# Shaping an antibody interface against peptidase inhibitor I78

A leucine sits near the end of a helix in peptidase inhibitor I78 from Lysobacter, a hydrophobic side chain among charged and polar neighbors. This helix and the loop after it form the site for an antibody Fv with a heavy chain (HC) and a light chain (LC). All structures and effects described here are a structural model's predictions, plausible but untested by experiment.

Target sequence: MAADAQTAATDTTTTGAADTTTTNSTVGGCNADAARSVVGQMASPDVIDQARLAAGAETARTLKPGQAVTMEFNGNRLNLDVDAGNTVTNVRCG

Starting antibody: VH: QVQLQESGPGLVKPSETLSLTCTVSGFSDSNLVVHWVRQAPGKGLEWLGVINLKGSTKYNTPFTSRLTISVDTSKNQFSLKLSSVTAADTAVYYCARGAVSYMDHWGQGTLVTVSS VL: EIVLTQSPDFQSVTPKEKVTITCRASQSVEDYLHWYQQKPDQSPKLLIKHATTLVSGIPSRFSGSGSGTDFTLTINSLEAEDAATYYCQQTLSFPDTFGQGTKLEIK

Computed backbone of the complex, before any changes:
Amino acid sequence: MAADAQTAATDTTTTGAADTTTTNSTVGGCNADAARSVVGQMASPDVIDQARLAAGAETARTLKPGQAVTMEFNGNRLNLDVDAGNTVTNVRCG
Amino acid sequence: QVQLQESGPGLVKPSETLSLTCTVSGFSDSNLVVHWVRQAPGKGLEWLGVINLKGSTKYNTPFTSRLTISVDTSKNQFSLKLSSVTAADTAVYYCARGAVSYMDHWGQGTLVTVSS
Amino acid sequence: EIVLTQSPDFQSVTPKEKVTITCRASQSVEDYLHWYQQKPDQSPKLLIKHATTLVSGIPSRFSGSGSGTDFTLTINSLEAEDAATYYCQQTLSFPDTFGQGTKLEIK
Repeated sequence: MAADAQTAATDTTTTGAADTTTTNSTVGGCNADAARSVVGQMASPDVIDQARLAAGAETARTLKPGQAVTMEFNGNRLNLDVDAGNTVTNVRCG
Repeated sequence: QVQLQESGPGLVKPSETLSLTCTVSGFSDSNLVVHWVRQAPGKGLEWLGVINLKGSTKYNTPFTSRLTISVDTSKNQFSLKLSSVTAADTAVYYCARGAVSYMDHWGQGTLVTVSS
Repeated sequence: EIVLTQSPDFQSVTPKEKVTITCRASQSVEDYLHWYQQKPDQSPKLLIKHATTLVSGIPSRFSGSGSGTDFTLTINSLEAEDAATYYCQQTLSFPDTFGQGTKLEIK
């Protein structure tokens, strides 16, 4: 009985609380899926900035093939993976 | 040609809520963002926040508890509500458009005076 | 938050002079620095985007230079219609910030 109630509360908390908290936390955080429209475009300053705004990220950077990447995770940063021709191939937060 | 028009009451009493609407026309971009910027008389520009067409927002830190920016895409209308206003909130309020963070189209602005 | 400091706050200028306005950022904004003109009783108008790119329709007497922390707006041969307040804006990171403004008046 208690385990069933906790399971239901967990589901309810995930759905309701996360959505409600997300309204306030739209002042921060990074949503890469919201920026996927820039995949396939040249990573010009305007495209990078468009992606940053769409993702709600505070900053953005491009990452080239073979570029050394620190193990650092930054949930407020959008990474735009680019190919050798500077075309965006993927977007991800970190 | 993109056009923005602010509207709302020009006079608001202290402690009440300031409510403005921005109607945007003439755009074809699916990635439109609308910024709200204000300017107190004789002062500089102050960025308030930004909203995209999906309703995702970012607010300037001092306003996070009082400011709500929203969008009605069926009417191409963007709304600003600022609660608990004081005389310090007297300003010209602008809405401005960009596909990116710089603002290439601005409304004409509307003066809101907070006074008893 | 990134603070932008413009210099000078005010300048009285003669037509045909070359005018420079500076904007210094408290930390690097790379080239995410933009310039606006605001004439009396008008909305701001974008002049320069990304430090150096002149916006279509803006007269060629306007130019921008700099990167990182130090930026300059130049009006190469001032015209009477250029009497206005000029603002720099950074968009590298939220919150967006503006400089305090530089007011130009014609003598």

Residues are numbered sequentially along each chain, without an antibody numbering scheme. Antibody residues carry the label HC or LC.

At the start, CDR-H3 lies against the helix, where HC Ser101 hydrogen-bonds to target Asp49 and Arg52. HC Asn31 rests on target Gln50, and LC Phe94 meets the leucine, target Leu53. Salt bridges join LC Lys49 to target Asp46 and HC Lys58 to target Glu58. Each round makes a change in the parent sequence, the best design so far, and is judged against it.

## CDR-H3 and the target helix

Round 1 makes HC Tyr102→Val, which is predicted to impair binding. The tyrosine lies against target Asp46 and hydrogen-bonds to it. Valine has neither the reach nor a polar group for that role, a likely cause of the loss, although the variant cannot be placed reliably on the target.

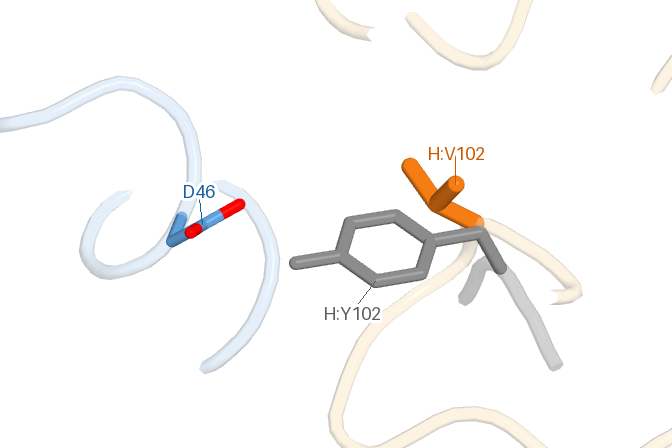
HC Tyr102→Val beside target Asp46, with the old side chain in gray, the new one in orange and the target in blue. Here and below, any dashes link polar atoms that lie close in one sampled model; only those that persist from model to model count as bonds in the text.

In round 2, HC Tyr102→Phe is disfavored by the calculation. Phenylalanine keeps the ring and lacks only the hydroxyl that can donate a hydrogen bond to target Asp46. No dependable structure emerges, but the comparison suggests that the ring alone is insufficient.

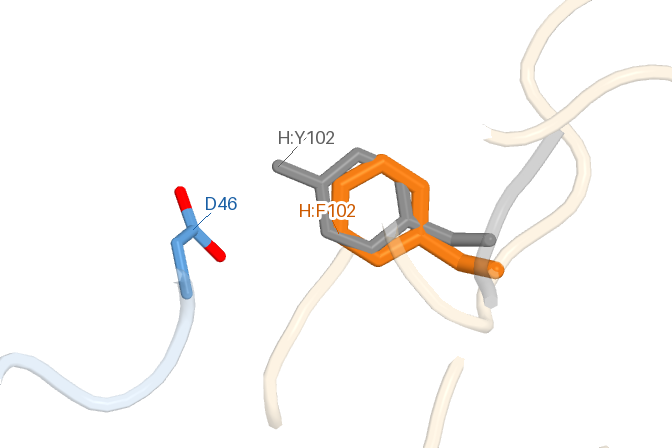
HC Tyr102→Phe beside target Asp46.

With HC Val100→Gln in round 3, the modelled interaction gets weaker. The valine fits against target Asp46, Asp49 and Gln50, while the glutamine's position is uncertain. Even a polar surface offers carbon atoms to pack against, and a compact side chain may use them better than a long, flexible amide.

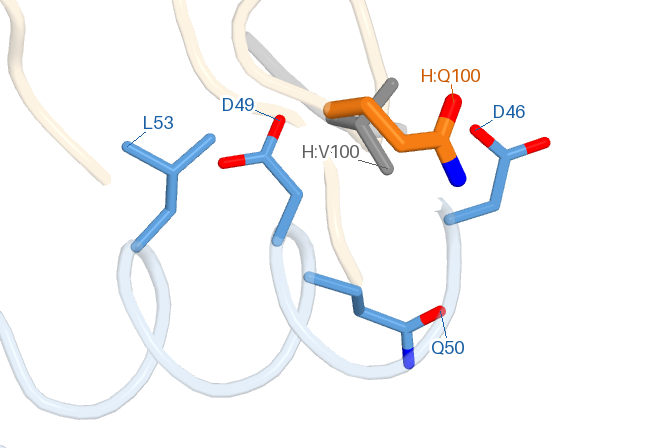
HC Val100→Gln with target Asp46, Asp49, Gln50 and Leu53.

Round 4 tries HC Tyr102→Asp and gives a predicted loss. The model settles on no clear arrangement. In the parent's geometry, the change would replace a hydrogen-bond donor with a negative charge near target Asp46, so repulsion may add to the cost of removing the tyrosine.

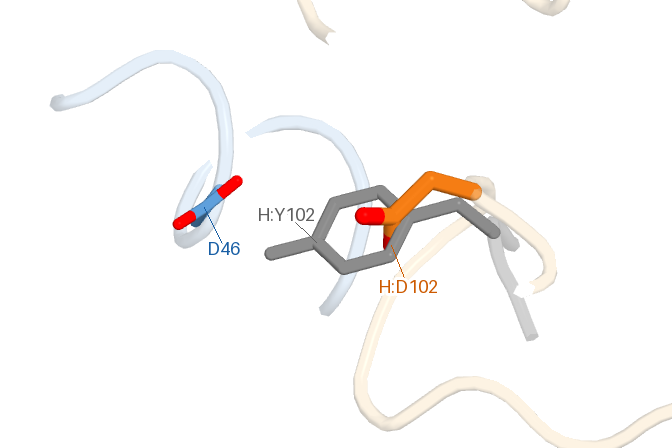
HC Tyr102→Asp beside target Asp46.

## CDR-L3 and the end of the helix

LC Phe94→Glu, in round 5, is predicted to destabilize the complex. The phenyl ring gives target Leu53 a hydrophobic partner. A carboxylate suits that role poorly and might also repel nearby target Glu58, though the variant's structure is too uncertain to show this.

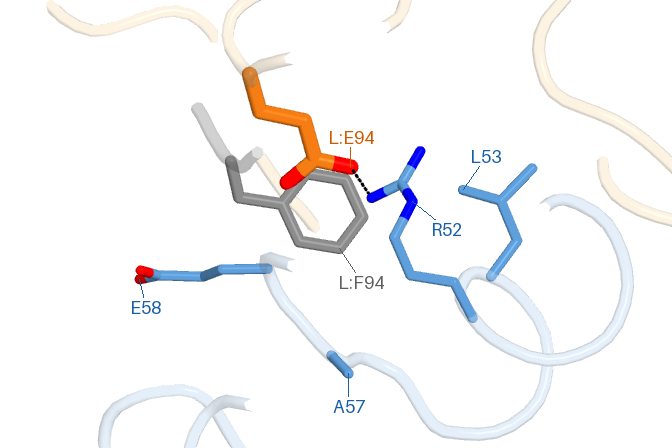
LC Phe94→Glu with target Arg52, Leu53, Ala57 and Glu58.

Round 6 introduces LC Leu92→Val, and predicted binding is essentially unchanged. Either side chain only grazes target Arg52, Glu58 and Thr59. Elsewhere, LC Tyr32 gains contact with target Pro45, and LC Phe94 forms a backbone-to-backbone hydrogen bond with target Glu58. These additions bring no net advantage, and the leucine stays.

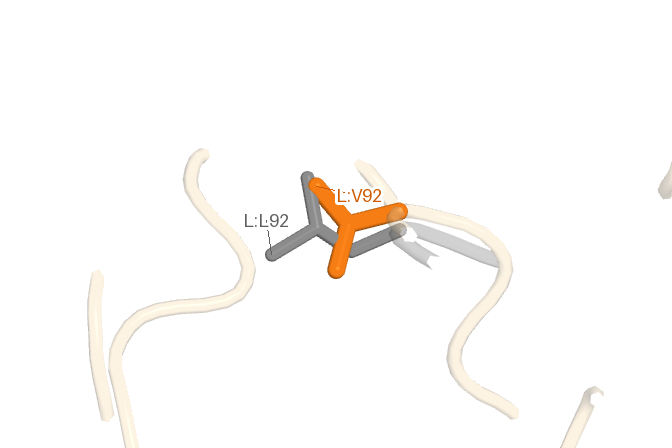
LC Leu92→Val, with no target residue near enough to be drawn.

In round 7, LC Phe94→Tyr is disfavored by the calculation. The ring that meets target Leu53 now carries a hydroxyl, and no reliable placement is found. One inference is that this spot has little room or tolerance for a polar group, which would also fit the glutamate result.

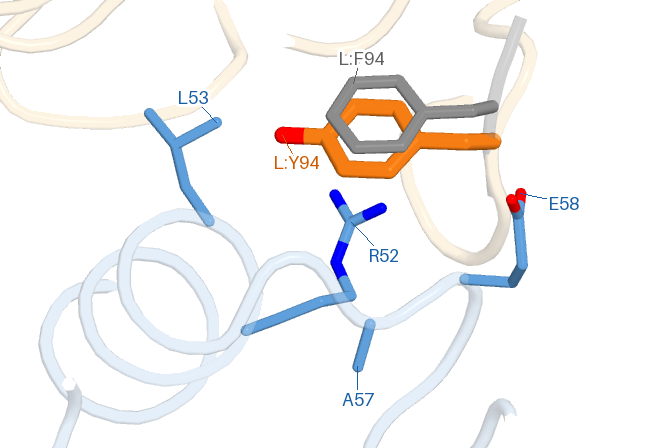
LC Phe94→Tyr with target Arg52, Leu53, Ala57 and Glu58.

## CDR-H2 and CDR-H3

Round 8 makes HC Ser56→Ala, a predicted gain. Neither residue holds a consistent contact with the target, although LC Phe94 now also leans on target Arg52. The local contacts do not explain the result. The alanine enters the parent sequence.

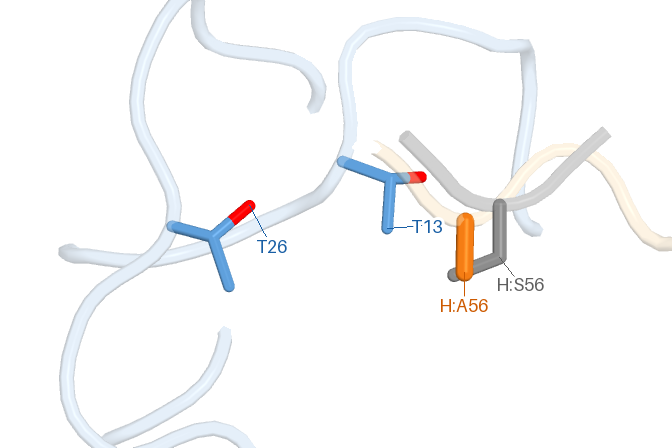
HC Ser56→Ala with target Thr13 and Thr26.

Round 9 repeats HC Tyr102→Phe in this new background, and the modelled interaction gets much weaker. The parent's tyrosine still touches and hydrogen-bonds to target Asp46, whereas the variant again has no well-defined binding mode. The hydroxyl thus appears important in both backgrounds.

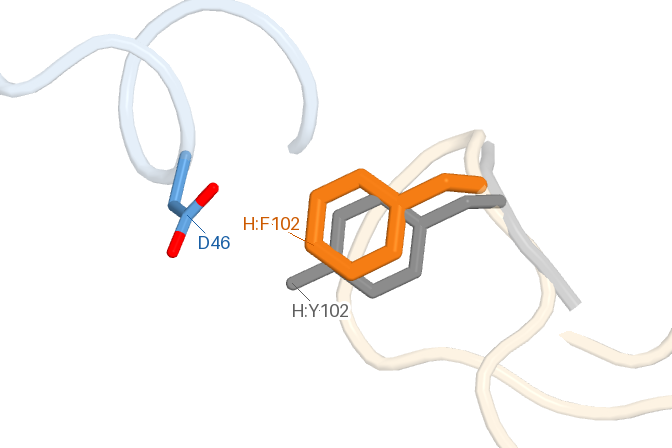
HC Tyr102→Phe beside target Asp46.

HC Ala99→Ser, in round 10, is predicted to improve binding greatly and is carried forward. The alanine only brushes target Leu53, and the serine only brushes target Asp46, but the antibody shifts on the target.

In the new arrangement, HC Val50, Asn52, Ala56 and Val100 gather around target Leu53. The gain may come from this fuller enclosure of the leucine, since the serine's own contact seems too slight to account for it.

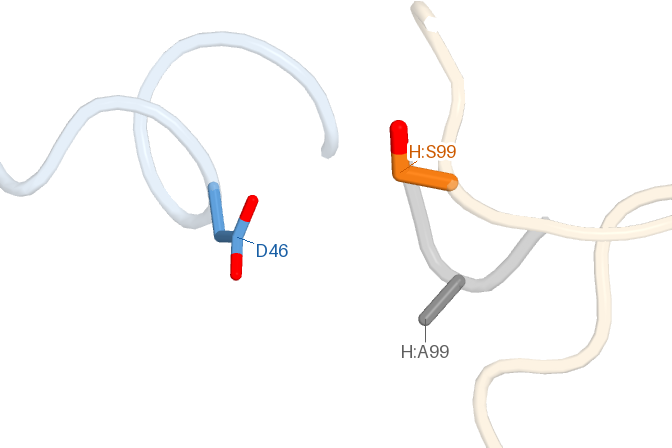
HC Ala99→Ser near target Asp46, with the old binder laid onto the new pose.

Round 11 tests HC Lys58→Arg, which is predicted to destabilize the complex. In the shifted parent, the lysine lies along target Leu53 and Gly56 and hydrogen-bonds to the glycine's backbone. Arginine keeps that bond and the leucine contact but loses the packing against the glycine. Since the charge is unchanged, its broader tip probably fits this turn less well.

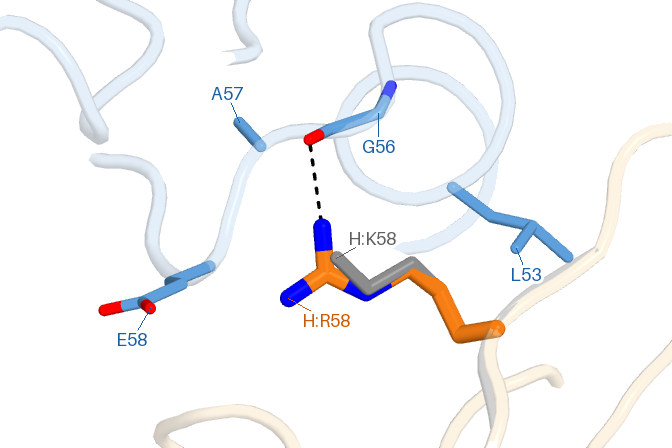
HC Lys58→Arg with target Leu53, Gly56, Ala57 and Glu58, the old binder laid onto the new pose.

## The target's strand and helical leucine

In round 12, LC Leu92→Trp leaves the modelled interaction about the same. The leucine's backbone hydrogen bond with target Thr59 gives way to glancing contacts with target Arg52, Glu58, Thr59 and Ala60. The large ring apparently finds no pocket to fill, and the parent sequence stands.

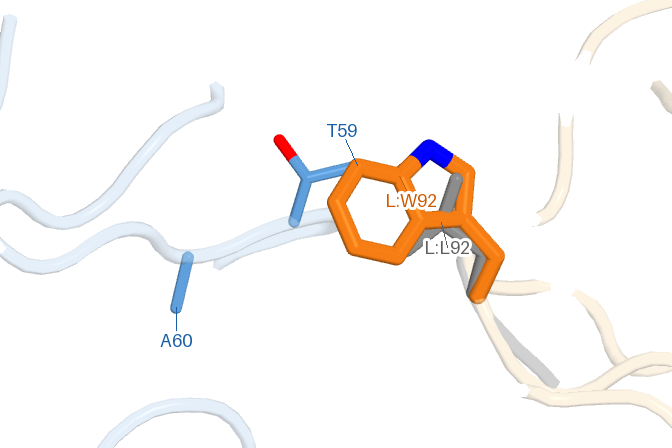
LC Leu92→Trp with target Thr59 and Ala60, the old binder laid onto the new pose.

HC Val33→Pro brings a predicted loss in round 13. This CDR-H1 valine presses against target Leu53, which proline scarcely reaches. HC Ala56 also loses its contact with the leucine, while HC Lys58 gains one with target Ala57. Looser packing around the leucine is the likely cost, and proline may also strain the local backbone.

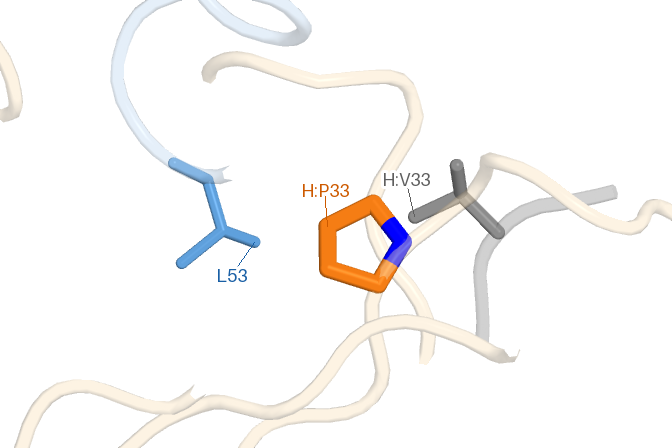
HC Val33→Pro beside target Leu53.

Round 14 makes HC Ser99→Phe, which is strongly disfavored by the calculation. The ring only skims target Gln50 and Leu53, and HC Val50, Asn52 and Ala56 all part from the leucine. Contacts from the starting design return: HC Val100 meets target Asp46 and Gln50, and HC Ser101 makes a backbone hydrogen bond with target Asp49. A bulky residue here seems to undo the arrangement reached with serine.

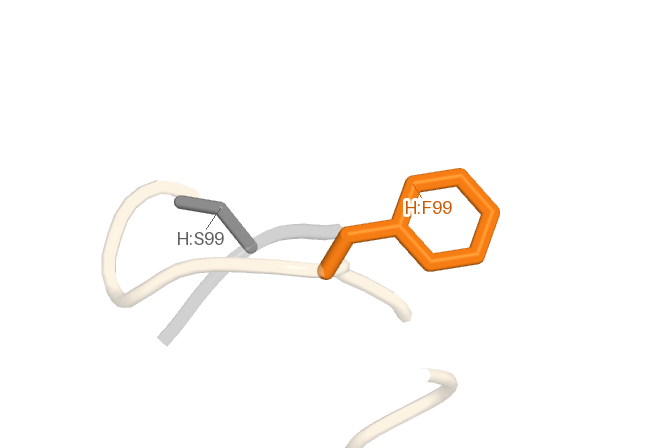
HC Ser99→Phe, with the old binder laid onto the new pose and no target residue near enough to be drawn.

## CDR-L3 across the helix and loop

With LC Ser93→Val in round 15, the calculation shows no clear preference. Serine lies at the fringe of target Arg52, Glu58 and Thr59, and valine makes firmer contact with the latter two. Extra packing on this polar surface seems to be worth little, so the serine is retained.

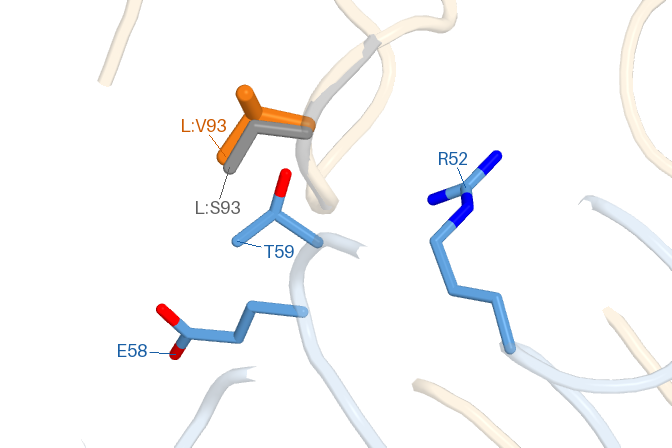
LC Ser93→Val with target Arg52, Glu58 and Thr59.

LC Phe94→Val, in round 16, is predicted to impair binding. In the parent, the ring spans target Arg52, Leu53 and Glu58. Valine keeps only the packing and backbone hydrogen bond with the glutamate. HC Asn52, Ala56 and Val100 also lose the leucine, and the same starting contacts return as in round 14. Together with the glutamate and tyrosine variants, this suggests that the position needs a side chain both large and nonpolar.

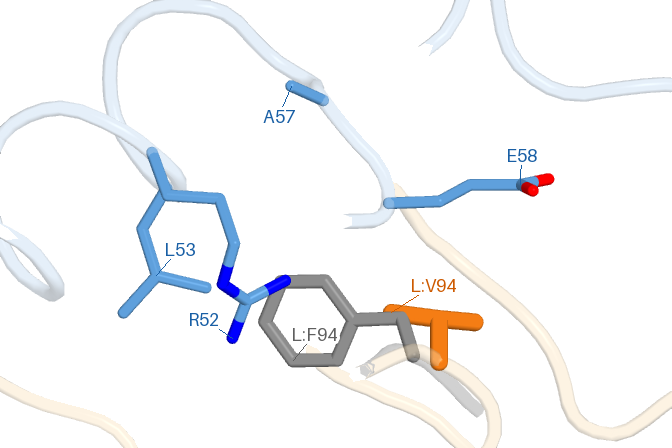
LC Phe94→Val with target Arg52, Leu53, Ala57 and Glu58.

Round 17 makes LC Thr91→Ser, and the modelled interaction gets stronger. Both residues form a backbone hydrogen bond with target Arg52, so the contacts leave the gain unexplained. Removing the methyl group may let the loop settle more easily. The serine is kept.

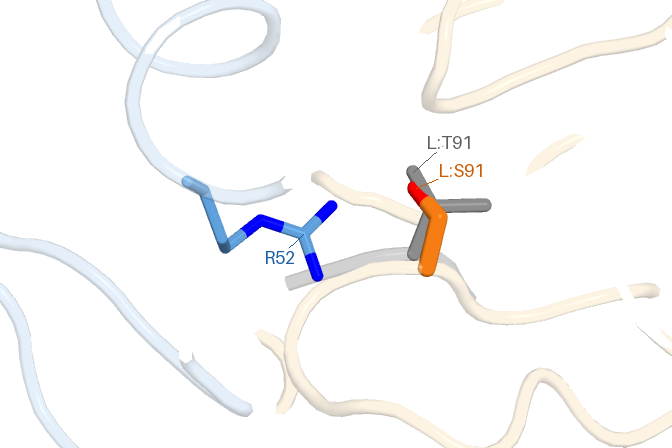
LC Thr91→Ser beside target Arg52.

## The whole interface

The best design carries HC Ser56→Ala + HC Ala99→Ser + LC Thr91→Ser. It shows a large predicted gain over the start, and its interface is modelled with moderate confidence.

Final antibody: VH: QVQLQESGPGLVKPSETLSLTCTVSGFSDSNLVVHWVRQAPGKGLEWLGVINLKGATKYNTPFTSRLTISVDTSKNQFSLKLSSVTAADTAVYYCARGSVSYMDHWGQGTLVTVSS VL: EIVLTQSPDFQSVTPKEKVTITCRASQSVEDYLHWYQQKPDQSPKLLIKHATTLVSGIPSRFSGSGSGTDFTLTINSLEAEDAATYYCQQSLSFPDTFGQGTKLEIK

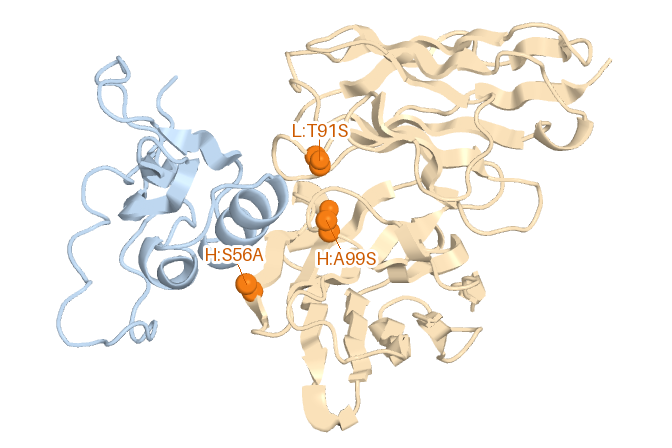
The final complex, with the target in pale blue, the binder in pale orange and the side chains that differ from the start as orange spheres.

The predictions favor a binder that surrounds target Leu53. HC Val50, Asn52, Ala56 and Val100 supply compact packing surfaces, and LC Phe94 adds a large nonpolar ring that also reaches target Arg52 and Glu58. Hydrogen bonds border this center, linking HC Ser101 to target Asp49, HC Lys58 to the backbone of target Gly56, LC Ser91 to target Arg52, and the backbone of LC Phe94 to that of target Glu58. HC Asn31 covers target Gln50.

Particular small residues are preferred at several positions: alanine at HC 56, and serine at HC 99 and LC 91. Tyrosine is the best residue tried at HC 102, probably for its hydrogen bond to target Asp46, although it is tested only before the antibody shifts and is not among the main final contacts. LC 92 and LC 93 tolerate the substitutions tried without benefiting from them.

The calculations argue against bulk at HC 99, proline at HC 33, glutamine at HC 100, arginine at HC 58, and a smaller or more polar residue at LC 94. Above all, they favor keeping target Leu53 covered, even when uncovering it would add contacts elsewhere on the helix.